Designing a minibinder for a Coccomyxa fibrillin-domain protein

A tryptophan, the largest of the side chains, sits on a strand amid the phenylalanines and leucines of this site. The target is a plastid lipid-associated protein/fibrillin conserved domain-containing protein from Coccomyxa, and the binder has 74 residues. All structures here, and every gain, loss or tie, are computed rather than measured.

Target sequence: MDLKQFKQQIIQQSGDKNGLDRSSAQAQQISELINELETKGQLEDIKLTGTQWRLVYTSSTASSSGKIGPFIGRVFQVFPQDQLGQYINKVDFGLVKADLLANYKQPARDRIDVAFEYIHWQLGPLQFKQDISQGRPDTSGGFWKLSYTDEDFRVLYTNRGNVFVLVRE

Starting binder: DDDDVEFDKPEATVFSDMDKESAELILDALKFLLNGDPDGDGFGPPSDREVVRKVIDKYKDEFEKLFKKNGLKL

Here is the predicted structure of the unmutated complex.
């Protein structure tokens, strides 16, 4: 069994648009590779603080997948070294950028709870902050179930059941 | 609140130099900010839309010119 080969195949088959341009058959193949990784691998404890991760695959078509209309941006999770219990979900389309600042806690080894605070928007020369901590219950936070984690690869499922696969950068 | 809106380098002409694809991206971002993400694991419609409306109102003429120039409408 070679976990490295599963990780490489997932990255290669996902393409460079977070998997959002894959056919249903291609998405099914990627899902099967993820299932093999989860079955044969294990959930390692890692230090998130000071790390940065790029989204390579998701089953979500919402904005957290990097999609706004027909545009697909690059998505990153950044865990700042000096901001304990916080992370930034960055979505980058070039002229438009959205940095979602969130608080997190890990109540269990396989679970991270997330509460959203602000989105910092950049629209060309404009920057503004939008408070989203007072939003609807389904938009102000959630949780991740962690199914696979090692030093360079993470697989998690959101409270809505969508998978997110991230690689360390 | 008004202190949540700022320019890094305010330029009166920054929108007028955008090509059509850039204008379409700005338009879709504004539509998302106004209407939110209808499905999935997005961050959805924000609870505080007043900041978004203030930004749109403040630069209404610039956005309308940009969109009209490119055959777009907010």
């Amino acid at each position: 069994m070679d976990l490295k080969q599963f990780k490489q195949q997932i990255i290669q088959q996902s393409g460079d648009k977070n998997g959002l341009d894959r056919s249903s058959a291609q998405a099914q193949q990627i899902s099967e590779l993820i299932n093999e990784l989860e079955t044969k691998g294990q959930l390692e404890d890692i230090k998130l603080t000071g790390t940065q991760w790029r989204l390579v695959y998701t089953s979500s078509t919402a904005s957290s997948s990097g999609k706004i209309g027909p545009f697909i941006g690059r998505v990153f999770q950044v865990f700042p070294q000096d901001q304990l219990g916080q992370y930034i979900n960055k979505v980058d389309f070039g002229l438009v950028k959205a940095d979602l600042l969130a608080n997190y806690k890990q109540p269990a080894r396989d679970r991270i709870d997330v509460a959203f605070e602000y989105i910092h928007w950049q629209l060309g020369p404009l920057q503004f902050k939008q408070d989203i901590s007072q939003g609807r219950p389904d938009t102000s936070g959630g949780f991740w179930k962690l199914s696979y984690t090692d030093e360079d690869f993470r697989v998690l499922y959101t409270n809505r059941g969508n998978v997110f696969v991230l690689v360390r950068e | 609140d008004d202190d949540d809106v700022e320019f890094d380098k305010p330029e009166a002409t920054v929108f007028s130099d955008m090509d059509k694809e850039s204008a379409e991206l700005i338009l879709d971002a504004l539509k998302f900010l106004l209407n939110g993400d209808p499905d999935g694991d997005g961050f959805g419609p924000p609870s505080d839309r007043e900041v978004v409306r203030k930004v749109i109102d403040k630069y209404k003429d610039e956005f309308e010119k940009l969109f009209k120039k490119n055959g777009l409408k907010l």

Initially, the binder's second helix lays L25, F32 and L33 across a hydrophobic surface that includes the target's F71, I68 and that tryptophan, W121. The following loop reaches target S63 and T158, while the third helix meets target F128. Swaps always name binder residues, and each variant is made from the best design so far.

Problem: Are E21D and F43Y likely to hurt the interaction?

Solution: No, it is predicted to stay about the same, so neither is kept. The shorter D21 largely gives up target F71, while Y43, in the loop, gains a backbone hydrogen bond to target S63 and meets L100 and I119. Loss and gain may cancel.

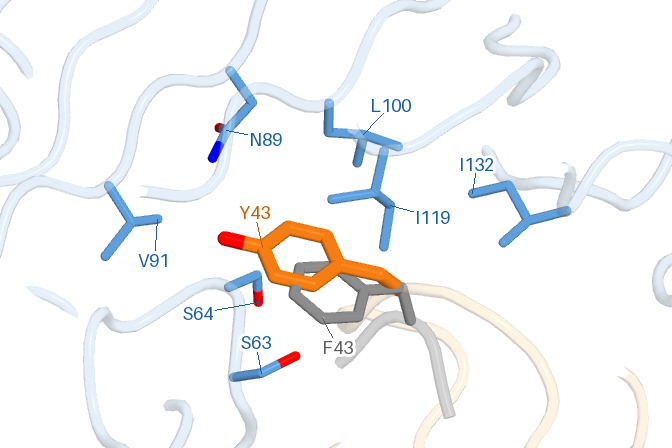
F43Y near target S63, L100 and I119, with the old side chain gray, the new one orange and target residues blue. Throughout, dashed lines are the polar contacts of just the one model drawn; a bond that most other predictions lack is treated as absent in the text.

Problem: Do D37S and D48R improve on the best design so far?

Solution: No, predicted binding is on a par, and both are left behind. Loop residue 37 loses its hydrogen bonds to target S63, and R48 only grazes Q130. Those bonds may be dispensable, or offset by a new one between binder F43's backbone and target N89.

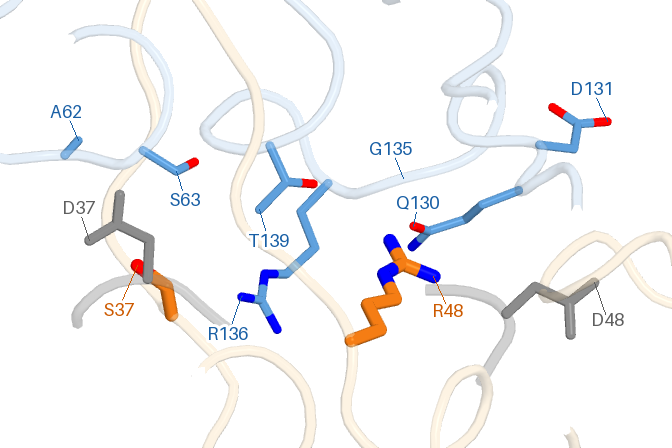
D37S and D48R with target A62, S63 and Q130.

Problem: True or false: the F32Y, L33F variant and the best design so far bind about equally.

Solution: False; the variant is predicted to bind worse and is dropped. Y32 hydrogen-bonds to the backbone of target S63 but leaves W121, and F33 trades target F128 for I68. The larger side chains may fit less well around the tryptophan.

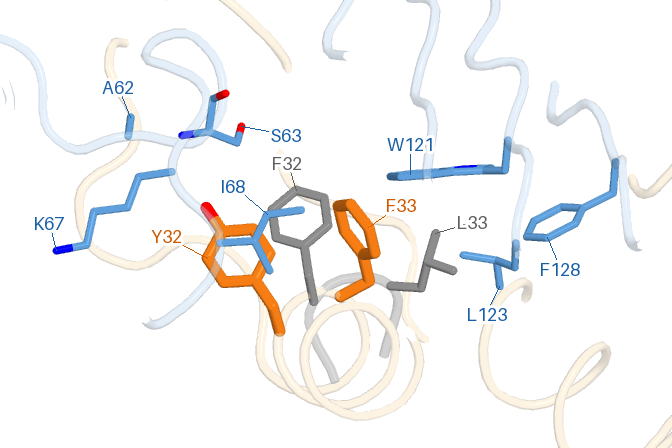
F32Y and L33F among target S63, I68, W121 and F128.

Problem: Would L25I with L33F hurt the binder's grip?

Solution: Yes, predicted binding weakens, and the pair is discarded. No reliable placement emerges, so new contacts cannot be read. The original leucines cover target F71, F93 and V96, and W121 and F128, respectively; either change of shape could disturb that fit.

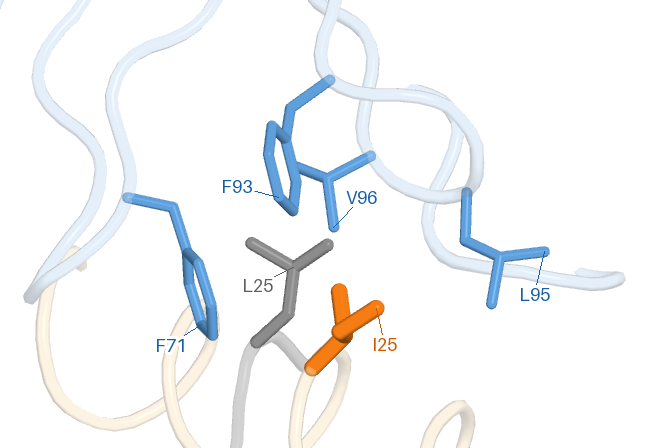
L25I beside target F71, F93 and V96.

Problem: Where does the P10G, S22Q variant stand against the best design so far?

Solution: Ahead in the prediction, so both swaps carry forward. In the second helix, the longer Q22 rests against target L95, which serine hardly reached. G10 makes no lasting contact, but its flexibility may help binder D8 form its new backbone hydrogen bond with target P125.

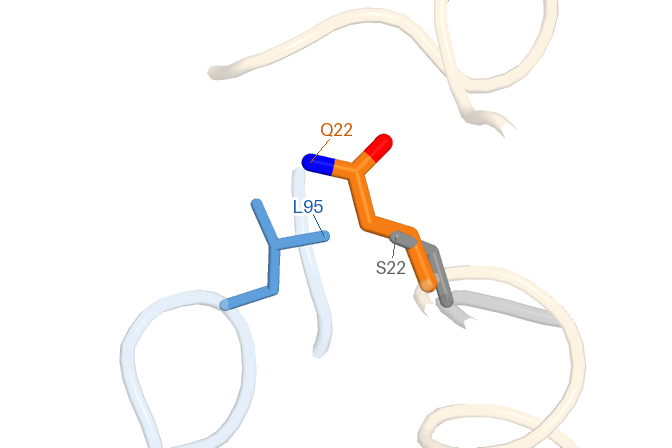
S22Q next to target L95.

Problem: Are M18Q and D39Y predicted to strengthen or weaken binding?

Solution: To weaken it, and neither stays. The two loop residues loosen their hold, 18 on target L95 and 39 on A62. The binder shifts, and its E6 and D8 lose backbone bonds to target Q127 and P125. Polar glutamine may suit this greasy spot less than methionine.

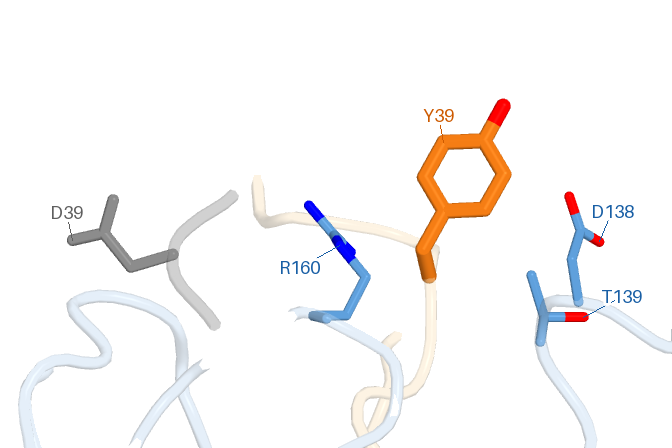
D39Y near target D138 and R160, with the old binder laid onto the new pose.

Problem: Is combining L33F with D37P likely to harm the interaction?

Solution: Yes, the predicted loss is large, and the pair is rejected. F33 keeps target W121 but loses F128, and proline cannot reproduce aspartate's bonds to S63. The binder moves, its N-terminal segment pairing with target K129 and D131 instead of Q127. Since D37S also lost the S63 bonds without a net cost, bulk at 33 or proline's rigidity seems a likelier cause.

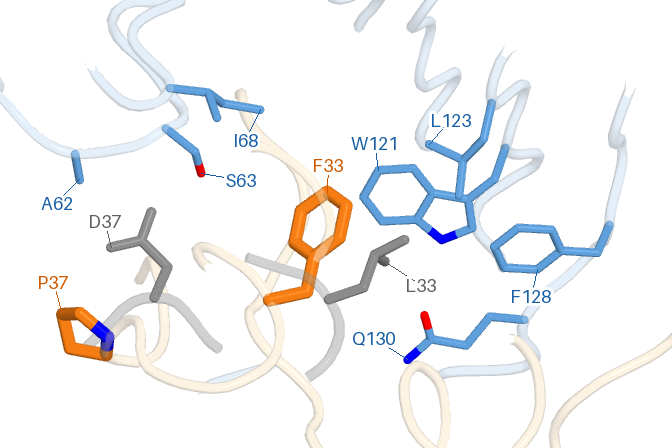
L33F and D37P with target S63, W121 and F128.

Problem: Does the L25Y, V55W version have improved binding?

Solution: No, predicted binding falls sharply, and the version is set aside. The complex is too uncertain to interpret. Large rings may crowd the places where L25 meets target F71, F93 and V96, and V55 meets F128.

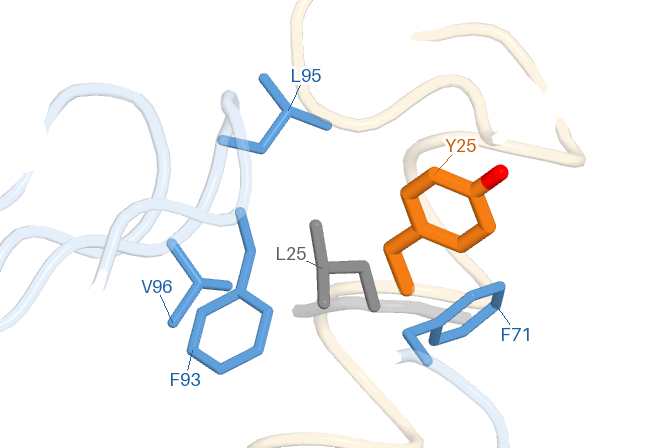
L25Y facing target F71, F93 and V96.

Problem: True or false: D28V, P45I and D48S together leave binding about equal.

Solution: False; predicted binding is far better, and all three are adopted. In the second helix, V28 replaces a charge beside target F71 with a hydrophobic group that also reaches I68. In the loop, S48 hydrogen-bonds to target Q130, while I45 brushes F116, I119 and I132. Binder D39 also gains a salt bridge with target R160. The valine's chemistry suits its surroundings, but no swap can take sole credit.

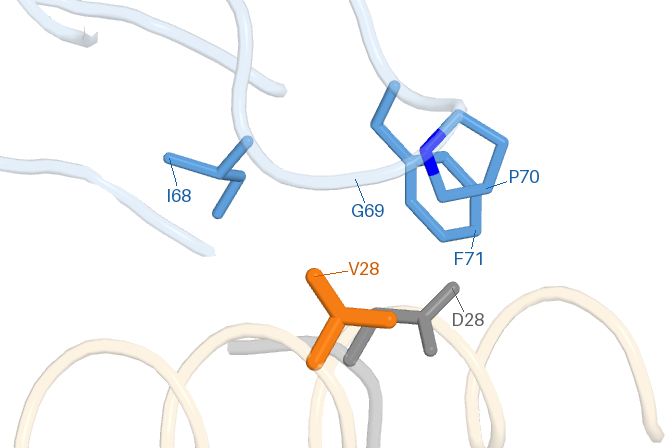
D28V alongside target I68 and F71.

Problem: Would E24Y and V55T loosen the binder's hold?

Solution: Yes, the model has it weakening, so neither is retained. Y24 adds target P70 to its contact with F71, but T55, in the third helix, slips back from F128. Replacing a methyl with a hydroxyl beside that ring may cost more than tyrosine gains.

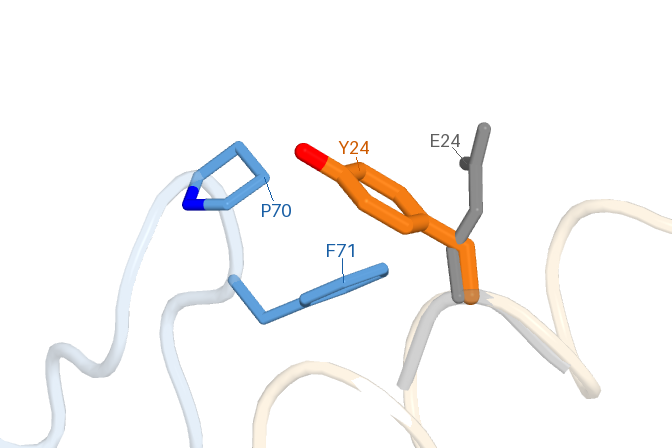
E24Y by target P70 and F71.

Problem: How does the D8T, Q22V variant rank against the best design so far?

Solution: It is predicted to be ahead and takes its place. T8 gives up aspartate's hydrogen bond to target Q127 and bonds to the backbone of P125. V22 keeps target L95 company with a wholly nonpolar side chain, plausibly a better match. Binder M18 moves from target L95 to G124 and P125, and A29 from V96 to W121.

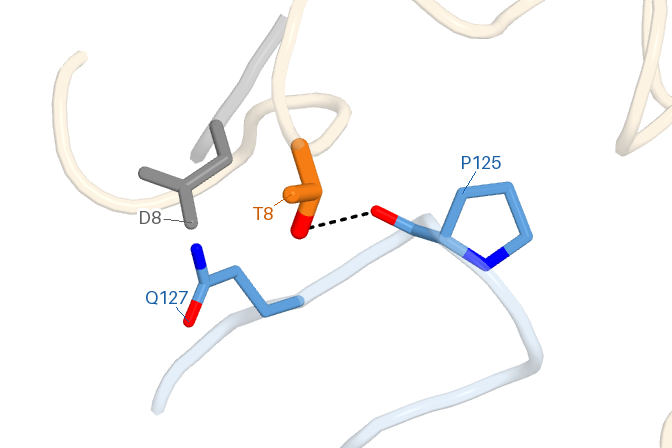
D8T near target P125 and Q127, with the old binder laid onto the new pose.

Problem: Should E24L and S47P strengthen or weaken predicted binding?

Solution: Weaken it greatly, so both are dropped. No dependable pose is found. E24 only skims target F71 and S47 has no stable partner, so the contacts offer no explanation. Proline might distort the binder's loop.

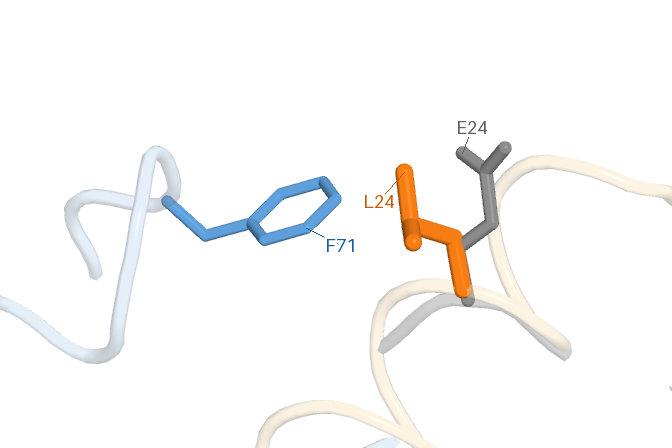
E24L next to target F71.

Problem: Are A29L, L33M and I45F likely to damage the interaction?

Solution: Yes, severely in the prediction, and none is kept. All three new side chains touch target W121, while residue 33 loses Q130 and residue 45 leaves I132. The binder shifts, breaking the backbone bonds of its E6 and T8 to target Q127 and P125. Crowding around the tryptophan is a plausible cause.

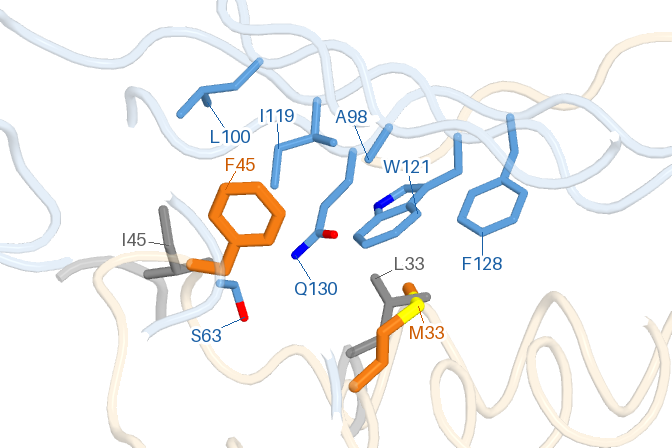
I45F and L33M around target I119, W121 and F128.

Problem: Is binding improved with F32S and D41R?

Solution: No, it is predicted to decline steeply, and the variant is abandoned. Serine forfeits the ring's contacts with target S63, I68 and W121. R41 loses aspartate's hydrogen bonds to target S60, T158 and N162 and brings a positive charge close to R160. The pose changes, and either swap could be responsible.

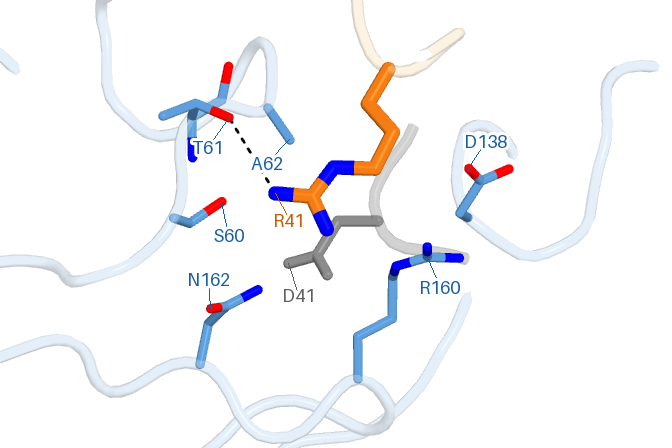
D41R near target S60, R160 and N162, with the old binder laid onto the new pose.

Problem: True or false: the F7W, I45V variant binds about as well as the best design so far.

Solution: False; its modelled binding is worse, so it is passed over. W7, in the N-terminal loop, meets the same target P125 and L126 as phenylalanine. The shorter V45 scarcely reaches target I132, and binder F43 loses G142 and F143, suggesting a looser loop.

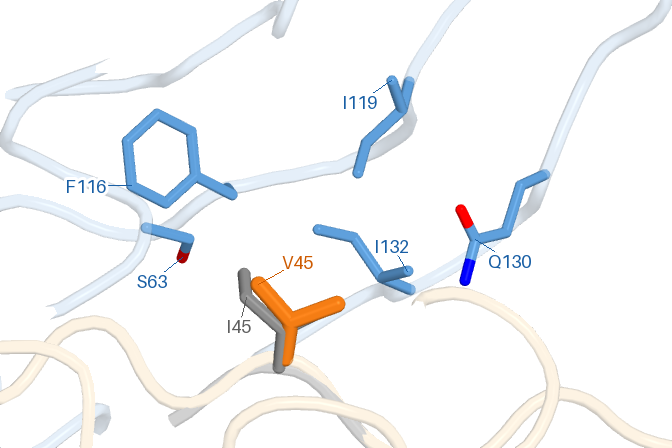
I45V with target F116, I119 and I132.

Problem: Would D4G and L33V hurt the grip on the target?

Solution: No, they are predicted to improve it, and both are kept. Residue 4 remains peripheral, and V33 retains target W121, F128 and Q130. Binder L30 now contacts target L123, so the smaller valine may let the helix settle, although D4G could contribute.

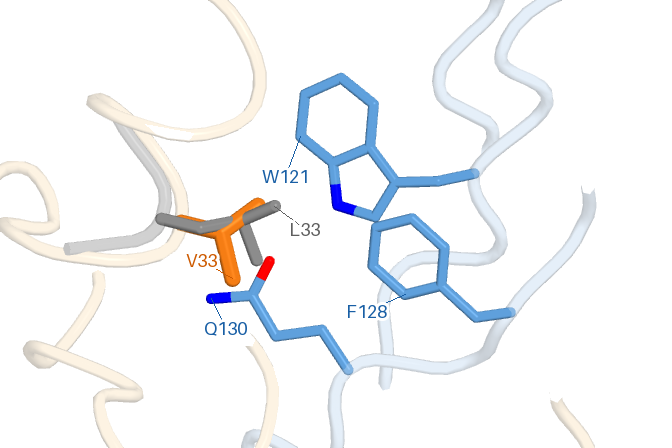
L33V against target W121, F128 and Q130.

That variant is the best overall, predicted to bind far better than the start, with a confidently modelled interface. It carries D4G, D8T, P10G, S22V (by way of glutamine), D28V, L33V, P45I and D48S.

Final binder: DDDGVEFTKGEATVFSDMDKEVAELILVALKFVLNGDPDGDGFGIPSSREVVRKVIDKYKDEFEKLFKKNGLKL

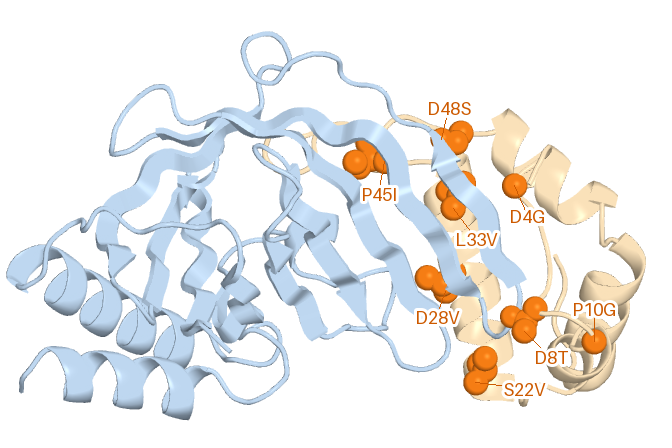
The whole final complex, with the target pale blue, the binder pale orange and side chains that differ from the start as orange spheres.

The predictions favor a hydrophobic second helix with closely sized side chains: V22 against target L95, L25 against F71, F93 and V96, V28 against I68 and F71, and A29, F32 and V33 around W121. They also favor valine at binder 55 beside target F128, and backbone bonds from binder E6 and T8 to target Q127 and P125.

In the long loop, the favored design has acidic D39 and D41 near target R160, F43 against F116 and W144, isoleucine at 45 reaching I132, and serine at 48 bonding to Q130.

Swaps were always combined, so individual blame is uncertain. Still, the predictions argue against rings at binder 25 and 33, extra bulk at 29, a small polar residue at 32, tryptophan or threonine at 55, proline at 37 or 47, and a positive charge facing target R160.